# Shaping a nanobody against a DUF1922 protein

The surface this nanobody covers is mostly helical, mixing hydrophobic side chains with glutamates, and it extends into a proline-containing tail at the C terminus. It belongs to a DUF1922 domain-containing protein from Methanomicrobiales. Every structure and effect described here comes from computer prediction, with nothing measured.

Target sequence: MNSCTYYTYIVYLIIRCPGCLSFTYVDKYQKWKLCPVCSETINPGKVQVYLDVETPSEAEIITRQLQKYLKEKRKKDLDEEEIQQIREEYAGWVRSHPPV

Starting nanobody: QLQLVESGGGLVQAGGSLRLSCTASGSFLFMGWFRQGPGKEREFVAVIRWGTGDTYYVDSVKGRFTISRDNAKNTLYLQMNSLKSEDTAVYYCAAMVLVGGLKDYYWGKGTRVTVSS

A model of the two together, with the target as the first chain:
Amino acid sequence: MNSCTYYTYIVYLIIRCPGCLSFTYVDKYQKWKLCPVCSETINPGKVQVYLDVETPSEAEIITRQLQKYLKEKRKKDLDEEEIQQIREEYAGWVRSHPPV
Amino acid sequence: QLQLVESGGGLVQAGGSLRLSCTASGSFLFMGWFRQGPGKEREFVAVIRWGTGDTYYVDSVKGRFTISRDNAKNTLYLQMNSLKSEDTAVYYCAAMVLVGGLKDYYWGKGTRVTVSS
């Protein structure tokens, strides 16, 4: 077992590729990302950050849920209210243990 | 869209064990168990944060119940040991999703657990 206990959190940023509009994620220290779908280089500092999440597993789940949501609702993007609601809901779930 | 199917309920003697299962047909952030005993409100039992494996329990079941997951089968388990008559209830599987503004749980139909003394 690892004897080192870190209380520093790595944050993952949910973003969209400007080339193909696929949702993807980066850790907050990445300066660029190659889009896994269309191979376009993404500058995380120049794109909308939709949500900060605590784990890559959650980032993977949420990117899939967002992509499915837009497709099912025939929407091109989330509006500002939807983005704020998702941020608030995620924060509420993570902070409230157990979630209600 | 998200469907939850519970199984594993039944009649068991006090002090015995039972294992509940719940298979999900979608993606979620948390999955857990709630229960409703006779004449009582539905209460939280246990939850797992699917991405991390972190678990949380109501105090009355700590040390006796274990929640776990199988990612490959998209299946949640509740191992119930040292069962007491107070554990008699309908047990509901629940899953929580983020997108769509849904704060509520998606619920299974429930599986009945009866603990006889």

Residues are numbered sequentially along each chain, without an antibody scheme. At the start, binder Arg49 forms salt bridges with target Glu54 and Glu58. Binder Leu29, Leu98 and Val99 rest against the helices, while binder Phe30 and Met96 meet target Trp93 and Pro99. Each candidate makes changes to the current lead, the best binder so far.

Candidate 1. Leu29Phe is worth a look, because it is predicted to impair binding. Binder Leu29 lies against target Ile61 and Ile62, whereas the phenylalanine variant cannot be placed reliably on the target. The ring may be too bulky for this spot, though there are no new contacts to confirm that. The starting design remains the current lead.

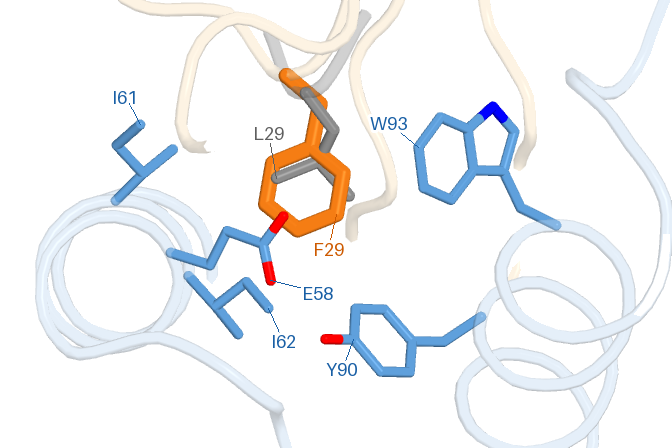
Leu29Phe, with the old side chain in gray, the new one in orange, and target Glu58, Ile61, Ile62, Tyr90 and Trp93 in blue. Dashes in these pictures mark polar contacts in a single prediction; only those that persist from model to model count as bonds in the text.

Candidate 2. As a result of Gly51Ser, predicted affinity rises. The glycine only grazes target Ser57, but serine sits against target Thr55 and Glu58 and hydrogen-bonds to both. Its small hydroxyl group seems to suit this polar patch, outweighing the loss of a hydrogen bond between binder Tyr56 and target His97. This becomes the current lead.

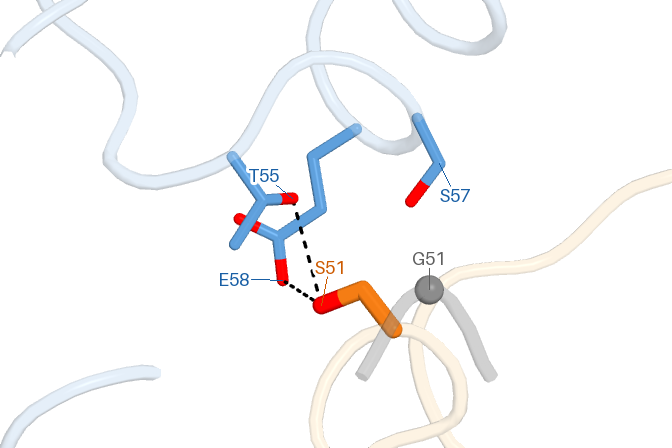
Gly51Ser beside target Thr55, Ser57 and Glu58.

Candidate 3. Leu29His/Lys103Ser makes the nanobody bind worse in the model. Leucine reaches target Glu58, Ile61 and Ile62, of which histidine keeps only Ile62. Binder Ser103 gains a hydrogen bond to target Glu89, which lysine hardly reaches, while binder Ser51 loses its bond to target Thr55. Poorer hydrophobic packing is a plausible cause, but the changes are not separated. Neither is kept.

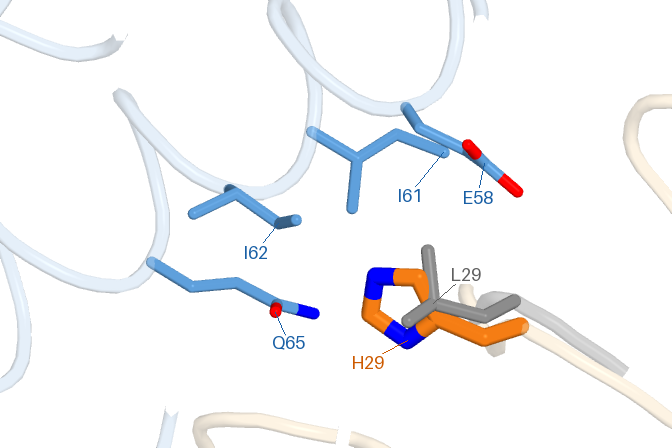
Leu29His beside target Glu58, Ile61, Ile62 and Gln65.

Candidate 4. Binding is evaluated for Ser51Asn/Val99Gln, and the prediction is that it suffers. Asparagine still touches target Glu58 but lacks serine's hydrogen bonds. Glutamine keeps valine's contact with target Tyr69 and gives up Leu66, as might happen with a polar group on a greasy surface. Either loss could matter, and new packing elsewhere does not make up the difference. Both changes are dropped.

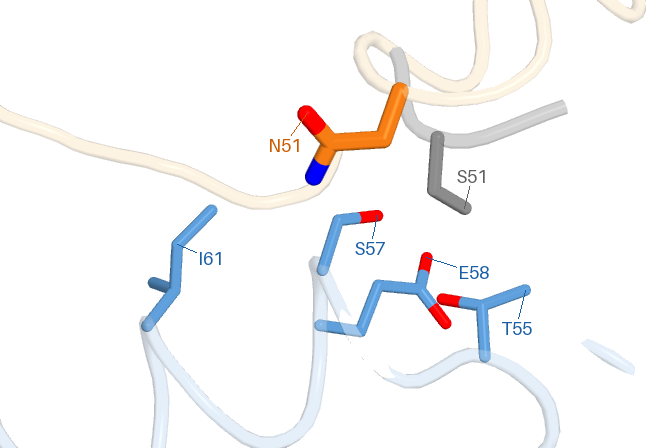
Ser51Asn with target Thr55, Ser57, Glu58 and Ile61.

Candidate 5. Leu29Ile deserves a look, because it leaves predicted binding about the same. Isoleucine covers target Glu58, Ile61 and Ile62 as leucine does, although binder Leu98 loses touch with target Ile62. This suggests that position 29 accepts an aliphatic side chain of this size with either branching. The current lead keeps leucine.

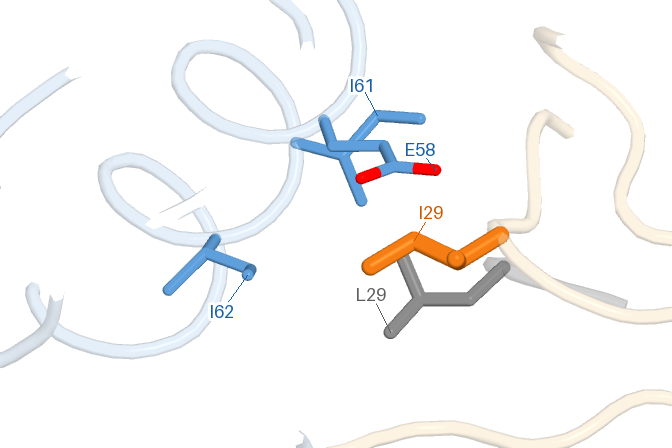
Leu29Ile with target Glu58, Ile61 and Ile62.

Candidate 6. With Met96Tyr, the nanobody gains computed affinity. Methionine simply leans on target Trp93, while tyrosine preserves that contact and adds hydrogen bonds to target Glu89 and Trp93. A ring with a polar tip appears well matched to these aromatic and acidic neighbours. Elsewhere, binder Val47 picks up target Pro98 and binder Leu29 releases target Ile62. Tyr96 joins Ser51 in the current lead.

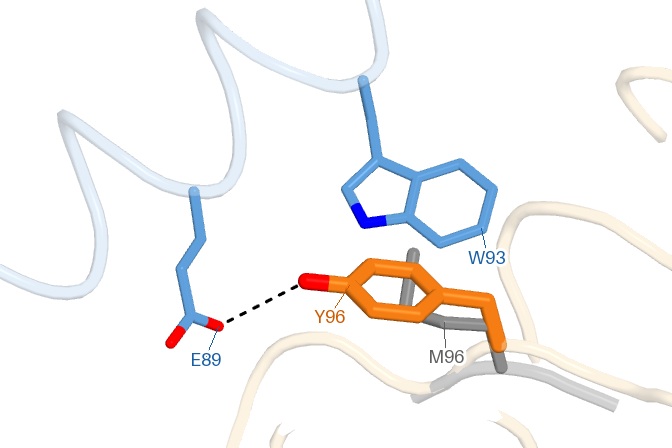
Met96Tyr next to target Glu89 and Trp93.

Candidate 7. Ser51Arg/Leu98Val makes predicted binding far worse. In the current lead, binder Ser51 bonds to target Thr55 and Glu58, and binder Leu98 nestles among target Ile62, Ile86, Glu89 and Tyr90. The variant yields no trustworthy bound arrangement. Arginine may crowd its site despite the nearby negative charge, or valine may be too short for its pocket. Neither is carried forward.

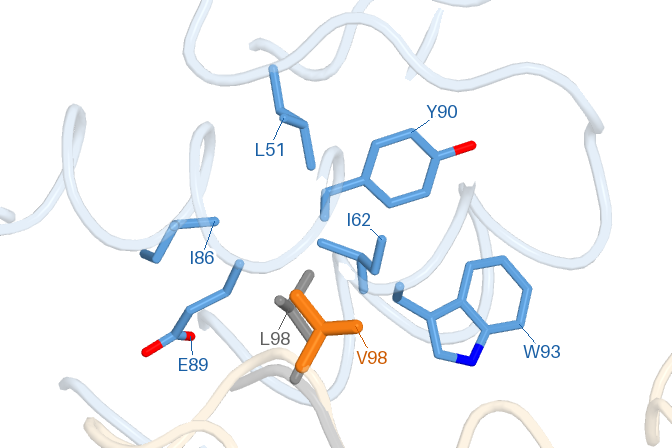
Leu98Val among target Leu51, Ile62, Ile86, Glu89, Tyr90 and Trp93.

Candidate 8. On evaluation, Tyr96Leu hurts modelled binding. Leucine still lies against target Trp93 but cannot make tyrosine's hydrogen bonds to Glu89 and Trp93. Together with the methionine result, this suggests that hydrophobic contact alone is not the best use of the position. Tyrosine stays.

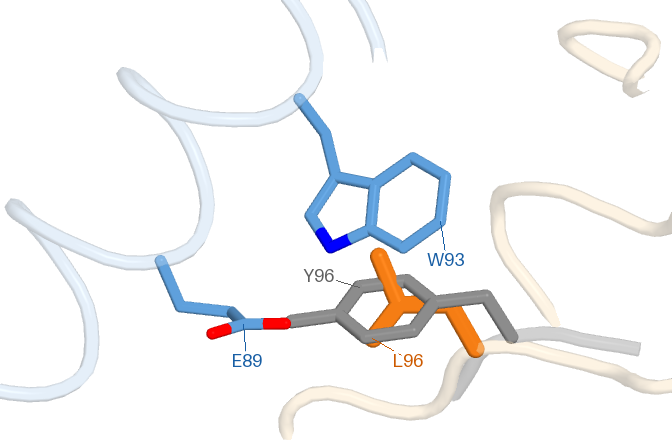
Tyr96Leu next to target Glu89 and Trp93.

Candidate 9. Arg49Gly merits attention, because it severely impairs predicted binding. Arginine forms salt bridges with target Glu54 and Glu58, hydrogen-bonds to Tyr90 and rests on Val94. Glycine has no side chain to do any of this, and the model finds no dependable way to seat the nanobody. The long, positive side chain probably anchors it on this acidic patch, and arginine is retained.

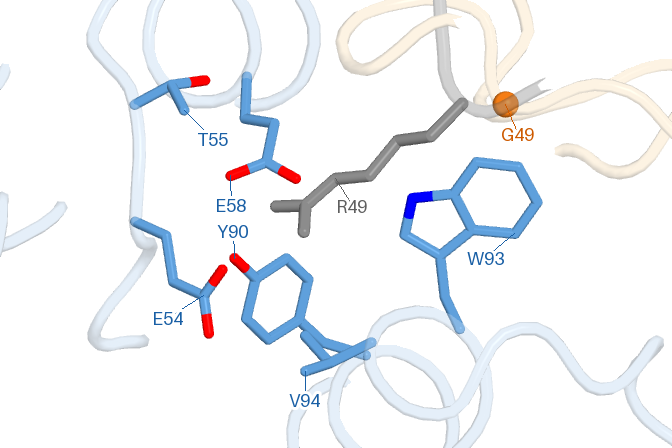
Arg49Gly with target Glu54, Thr55, Glu58, Tyr90, Trp93 and Val94.

Candidate 10. As a result of Val97His, expected affinity falls. Valine only brushes target Gln65, whereas histidine settles against it, and binder Leu29 regains target Ile62. These added contacts do not explain the decline. The current lead keeps valine.

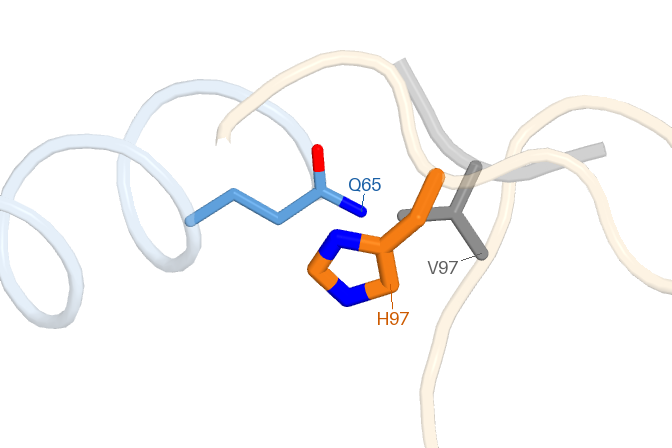
Val97His beside target Gln65.

Candidate 11. Asp104Glu/Tyr105Ile makes the nanobody bind better in the prediction. Aspartate has no lasting target contact, and its replacement sits near target Glu89, where like charges should repel. Tyrosine lies on target Trp93, while isoleucine merely skims Pro99 and Val100. These local contacts do not account for the gain. Elsewhere, binder Leu29 picks up target Ile62 and Trp93, and binder Phe44 meets target His97, although binder Tyr96 loses its bond to target Glu89. The interface may be settling differently as a whole. Both changes enter the current lead, and neither can be credited alone.

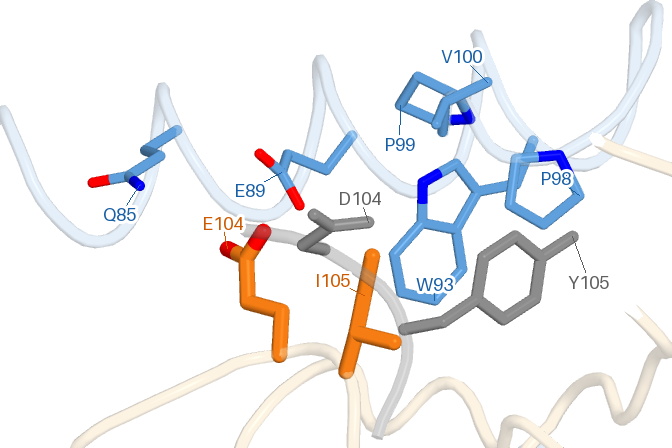
Asp104Glu/Tyr105Ile with target Gln85, Glu89, Trp93, Pro98, Pro99 and Val100.

Candidate 12. Binding is computed for Thr52Ile/Val99Ile, which hurts it greatly. Binder position 52 scarcely reaches target Thr55 with either side chain. Binder Val99 contacts target Gln65, Leu66, Tyr69 and Ile86, but isoleucine holds only Tyr69. Hydrogen bonds also disappear between binder Ser51 and target Thr55, and between binder Tyr96 and the backbone of target Pro99. Position 99 looks the likelier culprit, and both changes are discarded.

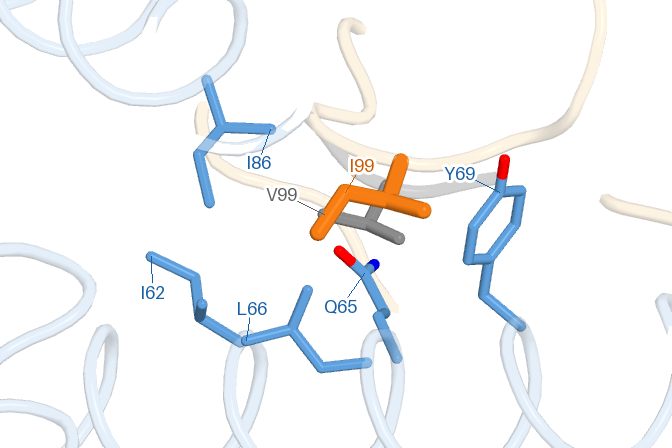
Val99Ile among target Ile62, Gln65, Leu66, Tyr69 and Ile86.

Candidate 13. Val99Ile alone is worth examining, because it greatly weakens predicted binding. Isoleucine keeps target Gln65 and Tyr69 but loses Leu66 and Ile86, and binder Phe44 parts from target His97. The damage therefore needs no change at position 52. The site may fit valine too closely to accept an extra carbon, and valine stays.

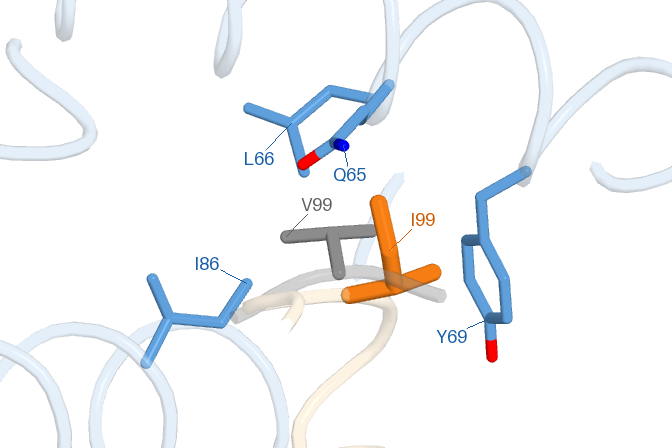
Val99Ile with target Gln65, Leu66, Tyr69 and Ile86.

Candidate 14. Following Phe28Val, modelled affinity drops steeply. Both side chains make only glancing contact with target Ile61. However, binder Leu29 loses target Tyr90 and Trp93, and binder Phe34 loses target Val100, while binder Tyr96 and Lys103 gain contacts. The phenylalanine may work indirectly, supporting the loop that presents Leu29. It remains in the current lead.

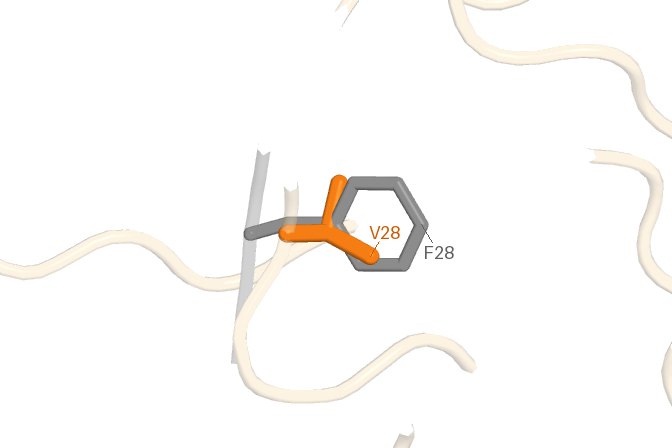
Phe28Val, with no target residue near enough to be drawn.

Candidate 15. Leu98Asp makes the nanobody a far weaker predicted binder. Leucine fills a pocket lined by target Ile62, Ile86, Glu89, Tyr90 and Trp93, whereas aspartate just grazes Gln65 and Trp93. Binder Leu29 and Val99 also shift their contacts. A short, negative side chain is probably ill suited to a largely hydrophobic pocket bordered by a glutamate. Leucine is kept.

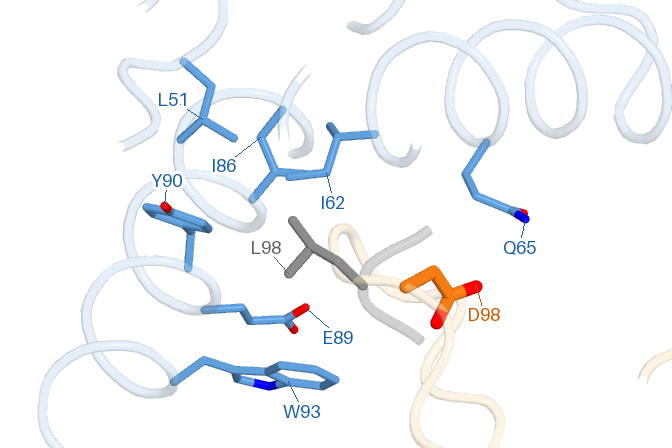
Leu98Asp among target Leu51, Ile62, Gln65, Ile86, Glu89, Tyr90 and Trp93.

Candidate 16. Binding is evaluated for Phe28Val/Val99Ile, and is predicted to suffer badly, as with each change alone. Binder position 28 still hardly meets target Ile61, and this time Ile99 retains valine's contacts with target Gln65, Leu66, Tyr69 and Ile86, so local contacts do not explain the result. Binder Leu29, Phe30 and Phe44 lose target Tyr90, Pro98 and His97 respectively, while other contacts appear, suggesting a shifted fit. The current lead is unchanged.

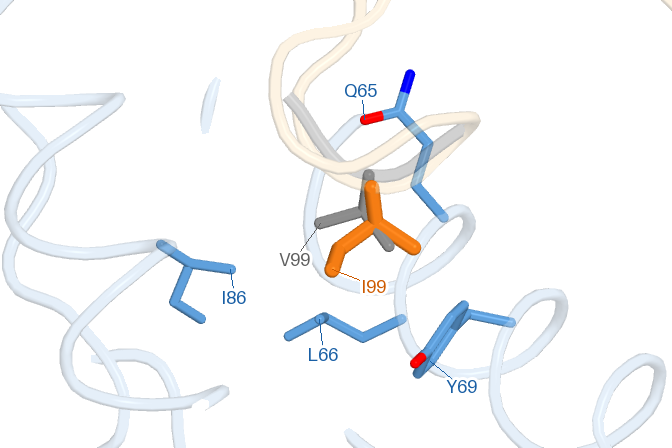
Val99Ile beside target Gln65, Leu66, Tyr69 and Ile86.

The best design overall is candidate 11, which carries Gly51Ser/Met96Tyr/Asp104Glu/Tyr105Ile. It is predicted to bind far better than the starting nanobody, and its interface is modelled with confidence.

Final nanobody: QLQLVESGGGLVQAGGSLRLSCTASGSFLFMGWFRQGPGKEREFVAVIRWSTGDTYYVDSVKGRFTISRDNAKNTLYLQMNSLKSEDTAVYYCAAYVLVGGLKEIYWGKGTRVTVSS

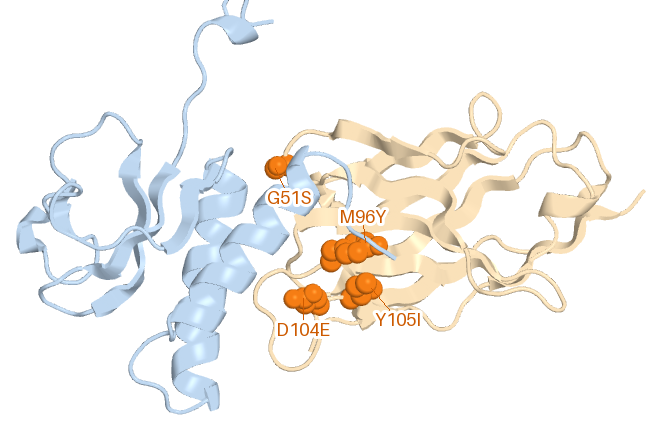
The whole final complex, with the target in pale blue, the binder in pale orange and side chains that differ from the start as orange spheres.

For this target, the predictions favor closely fitted aliphatic side chains on the helices: leucine or isoleucine at binder position 29, leucine at 98 and valine at 99. At the polar patch around target Glu54, Thr55 and Glu58, they favor the positive charge of binder Arg49 and the small hydroxyl of Ser51. Against target Trp93, they prefer tyrosine at binder position 96, probably because it can both pack and hydrogen-bond, in the final design to the backbone of target Pro99. They also favor binder Phe28 and the pair Glu104 and Ile105, although these make little direct contact.

The changes to avoid, by the same predictions, are stripping the side chain from binder position 49, putting a negative charge at 98, enlarging 99, shrinking 28, and introducing a ring at 29 or histidine at 97. Longer side chains at 51 are also suspect, though they appear only alongside other changes.